# Nanobody variants against a Flavobacteriaceae STAS domain

The target is a STAS domain-containing protein from Flavobacteriaceae. Its site spans strand residues, neighbouring helices and loops, and the C-terminal tail.

Target sequence: MALQISECRGVFSVHGSLHSGNAAILRQHLSAYFVPQKPIILNLGRVKSIDRQASLVLSQLHAFALRKNILLSIIGKENQEILPVMQASKTSYILSNDHF

Starting nanobody: QVQLVESGGGLVQAGGSLRLSCAASGFTVSEHPVGWYRQAPGKQRELVAAIYSSGHRAYADFVKGRFTISRGNAKNTVYLQMNSLSVEDTAVYYCATNTLDRPRPALYMYWGQGTQVTVSS

Computed backbone of the complex, before any changes:
């Protein structure tokens, strides 16, 4: 399933599958919007699948946002298509309790 | 209405310690990321430390183990313990959070008024 990213007022919603072949595209796209003190939410609630490598890319992006002075929120903890993979890769700590 | 109120700033000698507090209302500190930022005169505001809803804590590289972010959920307050302070730490310190507006998602960032930290040599 192709990766699709939409944006509305600082919320980036991701659709489709995240994997090692496309996770860098998401990182590159989101990084272009890192403006100091401007908040960003990455919404993974509609992601259909994630692999281990993509989950590591997300944790690296989360750490990178901090170095760019961005308080990045990543939501989607309730998404059962991603949570088990992120738990197994020990990256689920980046997921926020906030939700729609 | 979301509010953040910082306290605990002051004048301290180099090598000293301060504990900053960020009292929050209008949201629950354990459900949103909360960050401490600082701004020195003539510089851009920079993120110092963050605590995320999971309890994960992250620090800017310049902190070098000197600061600890924590939260007291019963008091709905986030803390920044600052040890081994140096003159380079002199700045106004702000706490901040973000949250979604519902039912139409829009991201809002909320700031406190700031508390001055001055480190003398």
């Amino acid at each position: 399933m192709a990766l699709q990213i939409s944006e509305c007022r600082g919320v980036f919603s991701v659709h489709g599958s995240l994997h090692s072949g496309n996770a860098a595209i998401l990182r590159q796209h989101l990084s272009a919007y890192f403006v100091p003190q401007k908040p960003i939410i990455l919404n993974l609630g509609r992601v259909k699948s994630i692999d281990r490598q993509a989950s590591l890319v997300l944790s690296q992006l989360h750490a990178f946002a901090l170095r760019k002075n961005i308080l990045l929120s990543i939501i989607g903890k309730e998404n059962q298509e991603i949570l088990p993979v992120m738990q197994a890769s020990k990256t689920s700590y980046i997921l926020s309790n906030d939700h729609f | 209405q979301v509010q953040l109120v910082e306290s605990g700033g002051g004048l301290v000698q180099a090598g000293g310690s301060l504990r900053l507090s960020c009292a929050a209302s209008g949201f629950t500190v354990s459900e949103h990321p909360v960050g401490w930022y600082r701004q020195a005169p003539g510089k851009q505001r920079e993120l110092v430390a963050a605590i995320y809803s999971s309890g994960h804590r992250a620090y800017a590289d310049f902190v070098k183990g000197r600061f600890t972010i924590s939260r007291g959920n019963a008091k709905n307050t986030v803390y920044l313990q600052m040890n081994s302070l140096s003159v380079e730490d002199t700045a106004v310190y702000y706490c901040a959070t973000n949250t979604l507006d519902r039912p139409r998602p829009a991201l809002y960032m909320y700031w406190g008024q700031g508390t001055q930290v001055t480190v003398s040599s």

Numbering is sequential along each chain and follows no antibody scheme. At the start, the binder's CDR3 covers target Arg9, Pro39, Ile41 and Leu71, CDR2 meets target His62, Leu66 and Tyr93, and the framework reaches target Gln37 and Asn69. All structures and binding changes here are computed, not measured. Each design is compared with the working design, the best so far.

## N98W

Where N98W is made, predicted affinity falls sharply. Binder Asn98 rests against target Pro39 and hydrogen-bonds to the backbone of target Leu71. The variant has no reliable pose, but tryptophan may be too large to keep that arrangement.

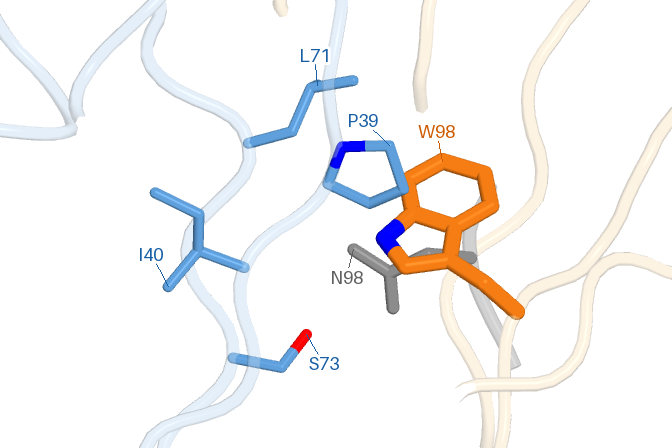
N98W beside target Pro39, Ile40, Leu71 and Ser73, with the old side chain gray, the new one orange and target residues blue. These views use one predicted model apiece and draw its polar contacts as dashes; the text goes by what most predictions agree on, which may be fewer bonds.

## H32Y and M109E

One would expect the H32Y, M109E variant to bind far more weakly than the working design. Binder His32 only grazes target Asp98, while Met109 lies against target Pro39 and Leu71. No dependable pose emerges. A charge on that nonpolar patch is a plausible cause, though the replacements are not separated.

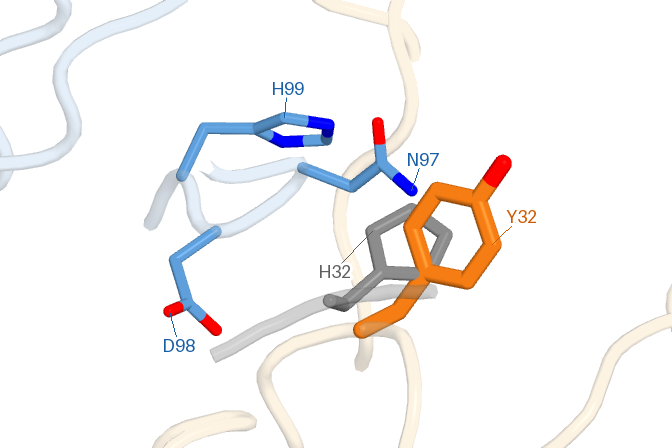
H32Y near target Asn97, Asp98 and His99.

## M109F

Following M109F, the complex shows greatly impaired predicted binding. Phenylalanine is hydrophobic, yet the binder cannot be placed with confidence. The fit against target Pro39 and Leu71 may depend on methionine's slim, flexible chain.

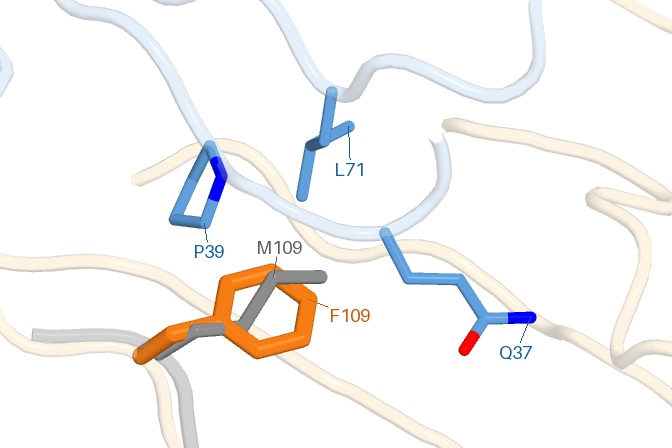
M109F beside target Gln37, Pro39 and Leu71.

## A50I and N98F

Introduced together, A50I and N98F impair predicted binding. Binder Ile50, like the alanine, hardly reaches the target. Phe98 leans on target Leu71 but lacks asparagine's hydrogen bond to that backbone and its contact with target Pro39. Binder Tyr37 also loses its bond to target Asn69. These losses seem to outweigh new CDR2 hydrogen bonds.

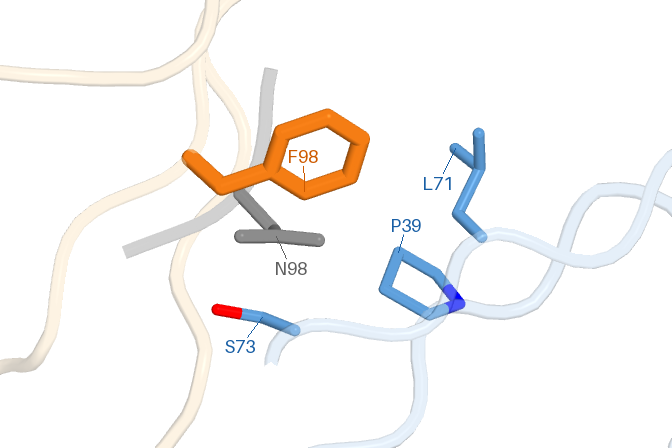
N98F beside target Pro39, Leu71 and Ser73.

## E31S and N98H

Relative to the working design, E31S and N98H make a far better predicted binder. Binder His98 keeps the hydrogen bond to the target Leu71 backbone and extends its packing from target Pro39 to Ile41 and Leu71. A compact ring that can donate a hydrogen bond plausibly suits this mix of nonpolar side chains and exposed backbone. Binder position 31 stays marginal, though it may contribute. Both replacements are carried forward.

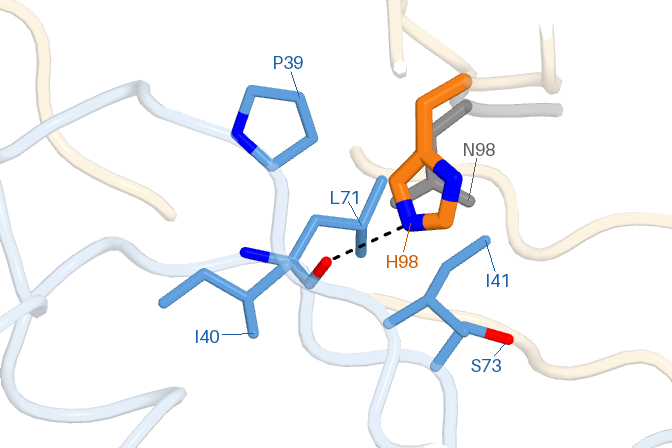
N98H among target Pro39, Ile40, Ile41, Leu71 and Ser73.

## G35E and S54R

With G35E and S54R, the modelled association seems to deteriorate severely. Binder Gly35 sits just off target Leu71, and Ser54 hydrogen-bonds to the backbone of target Tyr93. Either long, charged side chain could crowd the interface, but there is no trustworthy pose to check.

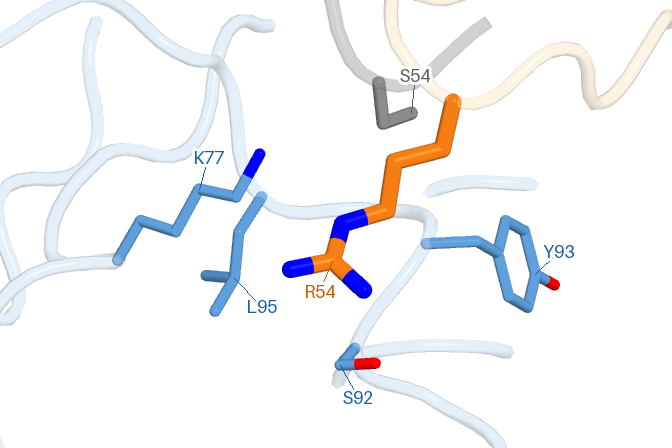
S54R near target Lys77, Ser92, Tyr93 and Leu95.

## A58V and A96S

Where A58V and A96S are made, computed affinity drops steeply. The binder's alanines only brush target Leu66 and Leu71, respectively. Afterwards, Val58 grazes target Arg67 and Ser96 has no lasting contact. The binder shifts and loses framework contacts with target Gln37 and Asn69, which may explain the cost.

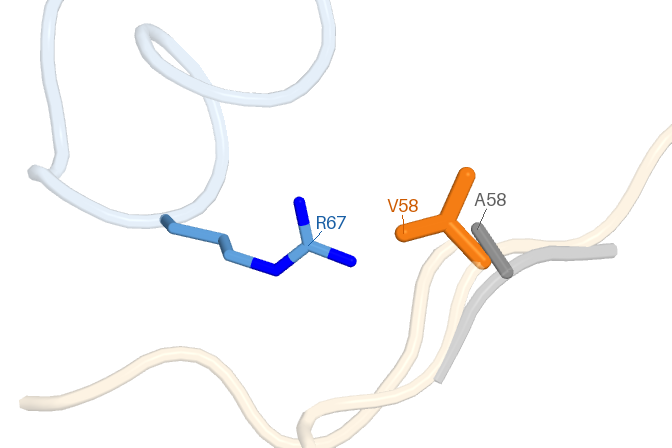
A58V near target Arg67, with the old binder laid onto the new pose.

## L107Q

One would expect the L107Q variant to bind about as tightly as the working design. Binder Leu107 pairs backbones with target Arg9 and covers target Pro39, Ile40 and Ile41, whereas glutamine makes only glancing contact. New contacts from binder His32 and Leu100 to the target's tail may compensate. The working design keeps leucine.

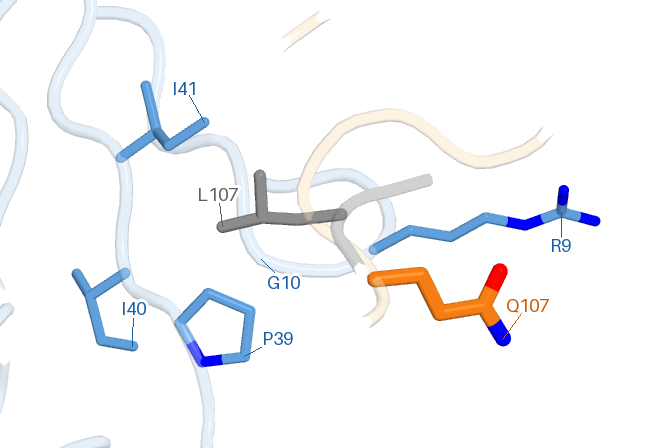
L107Q beside target Arg9, Gly10, Pro39, Ile40 and Ile41.

## H98W and P105L

Following H98W and P105L, the modelled complex shows badly impaired binding. Binder Pro105 merely skims target Arg9, while His98 is closely engaged with target Pro39, Ile41 and Leu71. The variant's placement is uncertain, but the result echoes N98W and suggests limited room there.

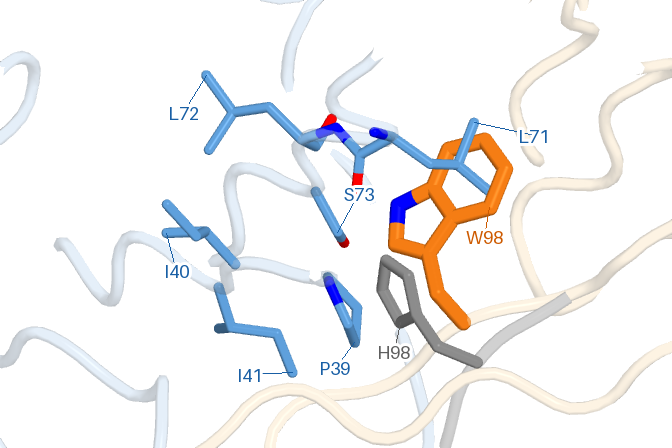
H98W near target Pro39, Ile41, Leu71 and Ser73, with the variant laid onto the earlier design's pose.

## P33Q and L107P

In this binder, P33Q and L107P strongly impair predicted binding. Gln33 gives up proline's packing against target Leu71. Binder Pro107 still covers target Pro39, Ile40 and Ile41 but loses the backbone bond to target Arg9, consistent with proline's missing amide hydrogen. The whole binder moves, and neither replacement can be singled out.

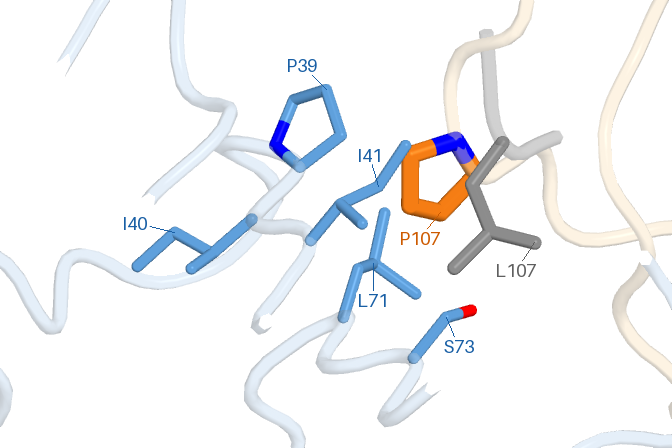
L107P near target Pro39, Ile40 and Ile41, with the old binder laid onto the new pose.

## Y52G and A58V

Relative to the working design, Y52G and A58V make a much poorer predicted binder. Glycine removes the ring that rests on target His62, and valine enlarges a binder residue close to target Leu66. With no settled pose, either could be responsible.

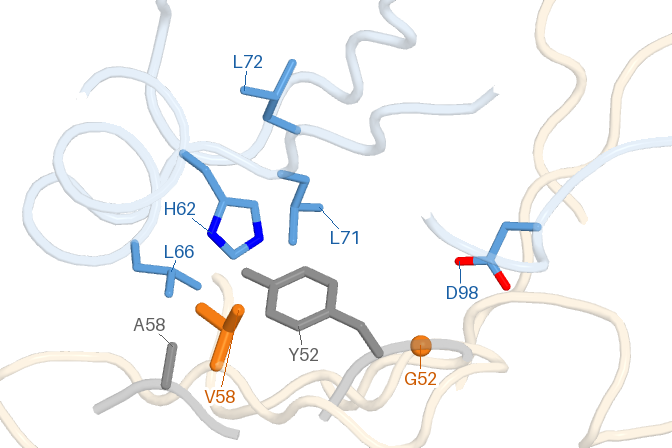
Y52G and A58V near target His62, Leu66 and Leu71.

## Y52Q and H98V

With Y52Q and H98V, the computed association seems to weaken greatly. The binder loses its ring against target His62, and valine's side chain cannot hydrogen-bond to the target Leu71 backbone. Both are plausible costs, although no reliable structure confirms them.

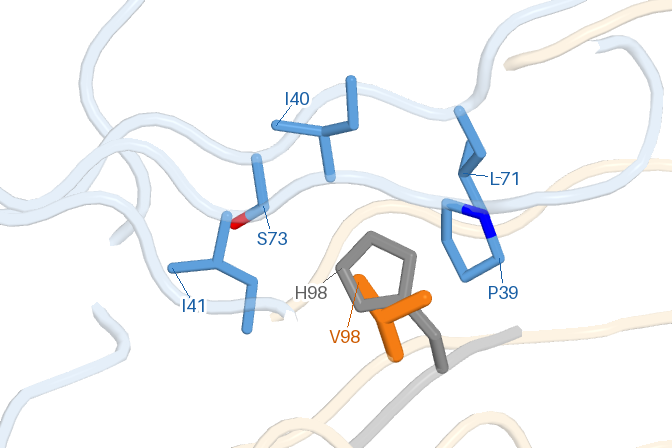
H98V among target Pro39, Ile40, Ile41, Leu71 and Ser73.

## A96D

Where A96D is made, predicted affinity plunges. Either side chain makes only faint contact with target Leu71, but with aspartate, binder His98 loses its hydrogen bond to that residue and Met109 no longer packs against it. A carboxylate beside this nonpolar patch probably unsettles its neighbours, despite new bonds to the target's tail.

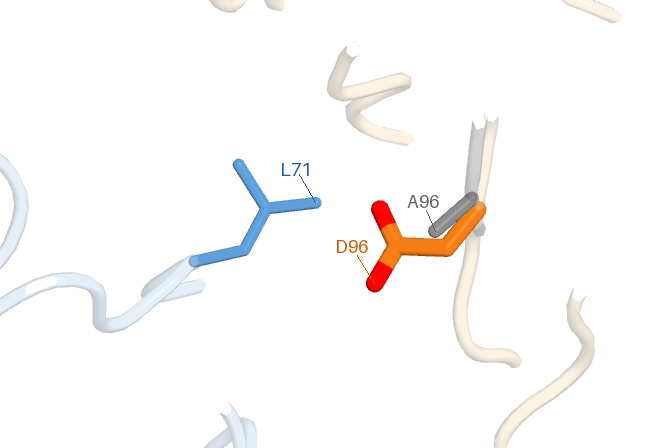
A96D beside target Leu71.

## H56Y

One would expect the H56Y variant to bind more tightly than the working design. Binder His56 lies against target Tyr93, and the larger tyrosine also reaches target His62, apparently bridging the two rings. Binder Ser31 and His32 gain contacts with target His99, although Ser54 loses its bond to target Tyr93. H56Y is carried forward.

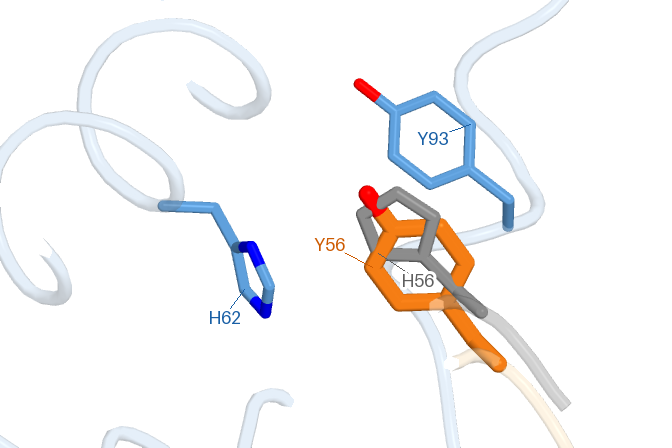
H56Y beside target His62 and Tyr93.

## M109W

Following M109W, predicted binding is heavily impaired. Methionine's contact with target Pro39 and Leu71 gives way to a complex that cannot be modelled confidently. As with phenylalanine, a rigid ring seems a poor fit.

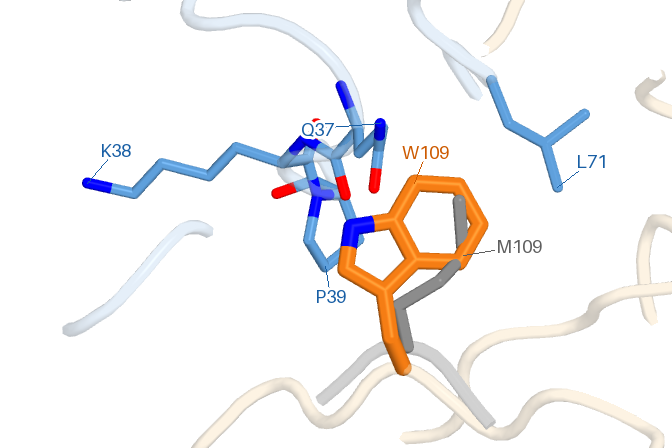
M109W near target Gln37, Lys38, Pro39 and Leu71, with the variant laid onto the earlier design's pose.

## G35V and R104E

When introduced together, G35V and R104E severely impair modelled binding. Binder Gly35 and Arg104 lightly touch target Leu71 and Arg9, respectively, and the variant finds no convincing pose. Both this design and the G35E design enlarge the glycine, hinting at tight space, but neither isolates it.

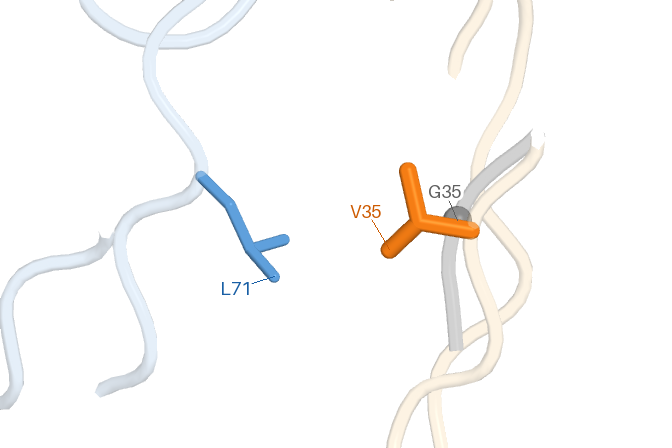
G35V beside target Leu71.

## T97Y and Y108W

Against the working design, T97Y and Y108W make a far poorer predicted binder. Binder Thr97 and Tyr108 scarcely reach target Leu71 and Pro39, so their contacts do not explain the loss. The pose is unresolved, and the added bulk might distort CDR3.

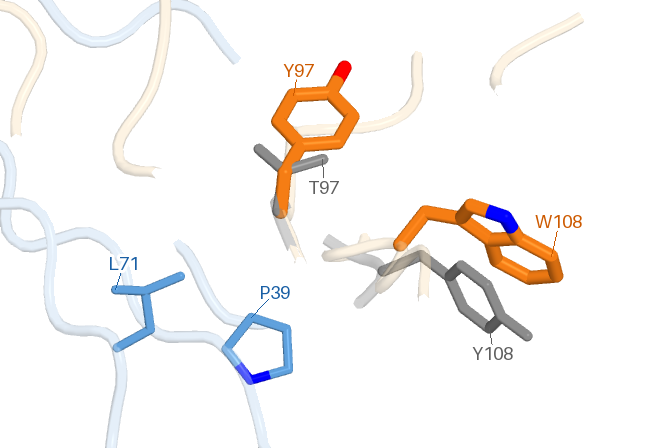
T97Y and Y108W near target Pro39 and Leu71, with the variant laid onto the earlier design's pose.

## P105G and Y108R

With P105G and Y108R, the predicted association seems to improve. Both binder positions remain peripheral, near target Arg9 and Pro39, respectively. The backbone of binder Arg104 gains a hydrogen bond to target Arg9, perhaps because glycine lets the loop adjust, though either replacement could be responsible. Both are kept.

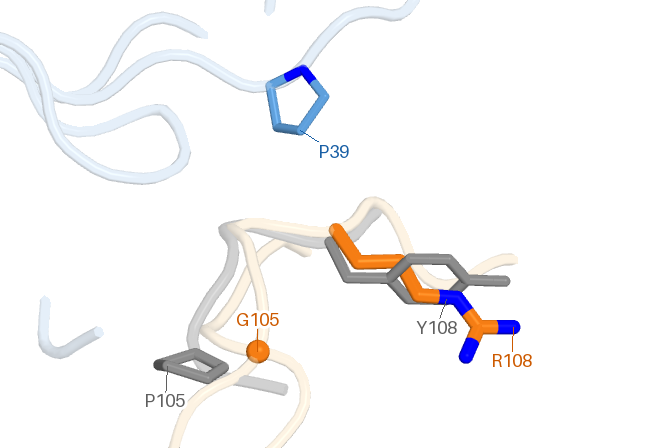
P105G and Y108R near target Pro39.

## E31S, N98H, H56Y, P105G and Y108R combined

The best design of the series carries these five replacements. It has a confidently modelled interface and is predicted to bind far better than the start.

Final sequence: QVQLVESGGGLVQAGGSLRLSCAASGFTVSSHPVGWYRQAPGKQRELVAAIYSSGYRAYADFVKGRFTISRGNAKNTVYLQMNSLSVEDTAVYYCATHTLDRPRGALRMYWGQGTQVTVSS

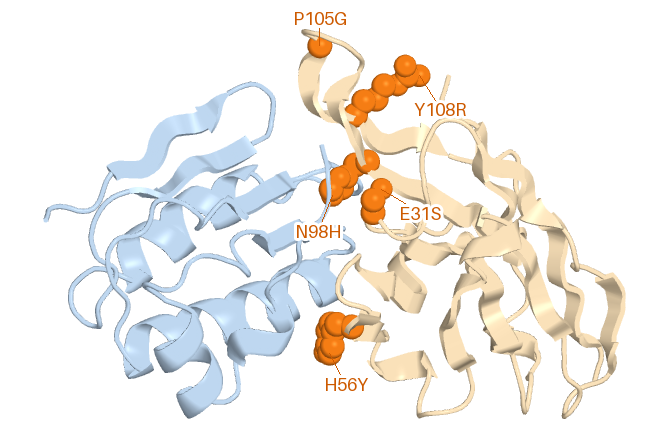
The whole final complex, with the target pale blue, the binder pale orange and side chains that differ from the start as orange spheres.

## What this target wants from a binder

The predictions favor a close fit around target Pro39, Ile41 and Leu71. At binder position 98, the best designs have histidine, which combines ring packing with hydrogen bonds to the target's Leu71 backbone and, in the final model, Ser73. At binder position 109, flexible methionine is strongly preferred to phenylalanine or tryptophan. Binder Leu107 adjoins this patch, though glutamine is tolerated.

On the helical side, the predictions favor aromatic rings, with binder Tyr52 against target His62 and Tyr56 spanning target His62 and Tyr93. The better designs also keep binder Tyr37 and Leu47 on target Asn69, and binder Arg45 and Trp111 on target Gln37. Hydrogen bonds hold the edges, from the CDR3 backbone to target Arg9 and from binder Ser31 and Ser53 to the target's tail.

The predictions argue against tryptophan at binder position 98 and aspartate at 96. On the weaker evidence of paired replacements, they also discourage enlarging binder Gly35 or Ala58, replacing Pro33, or placing a charge at 109. Extra contacts with the target's tail do not appear to make up for disturbing the fit around target Leu71.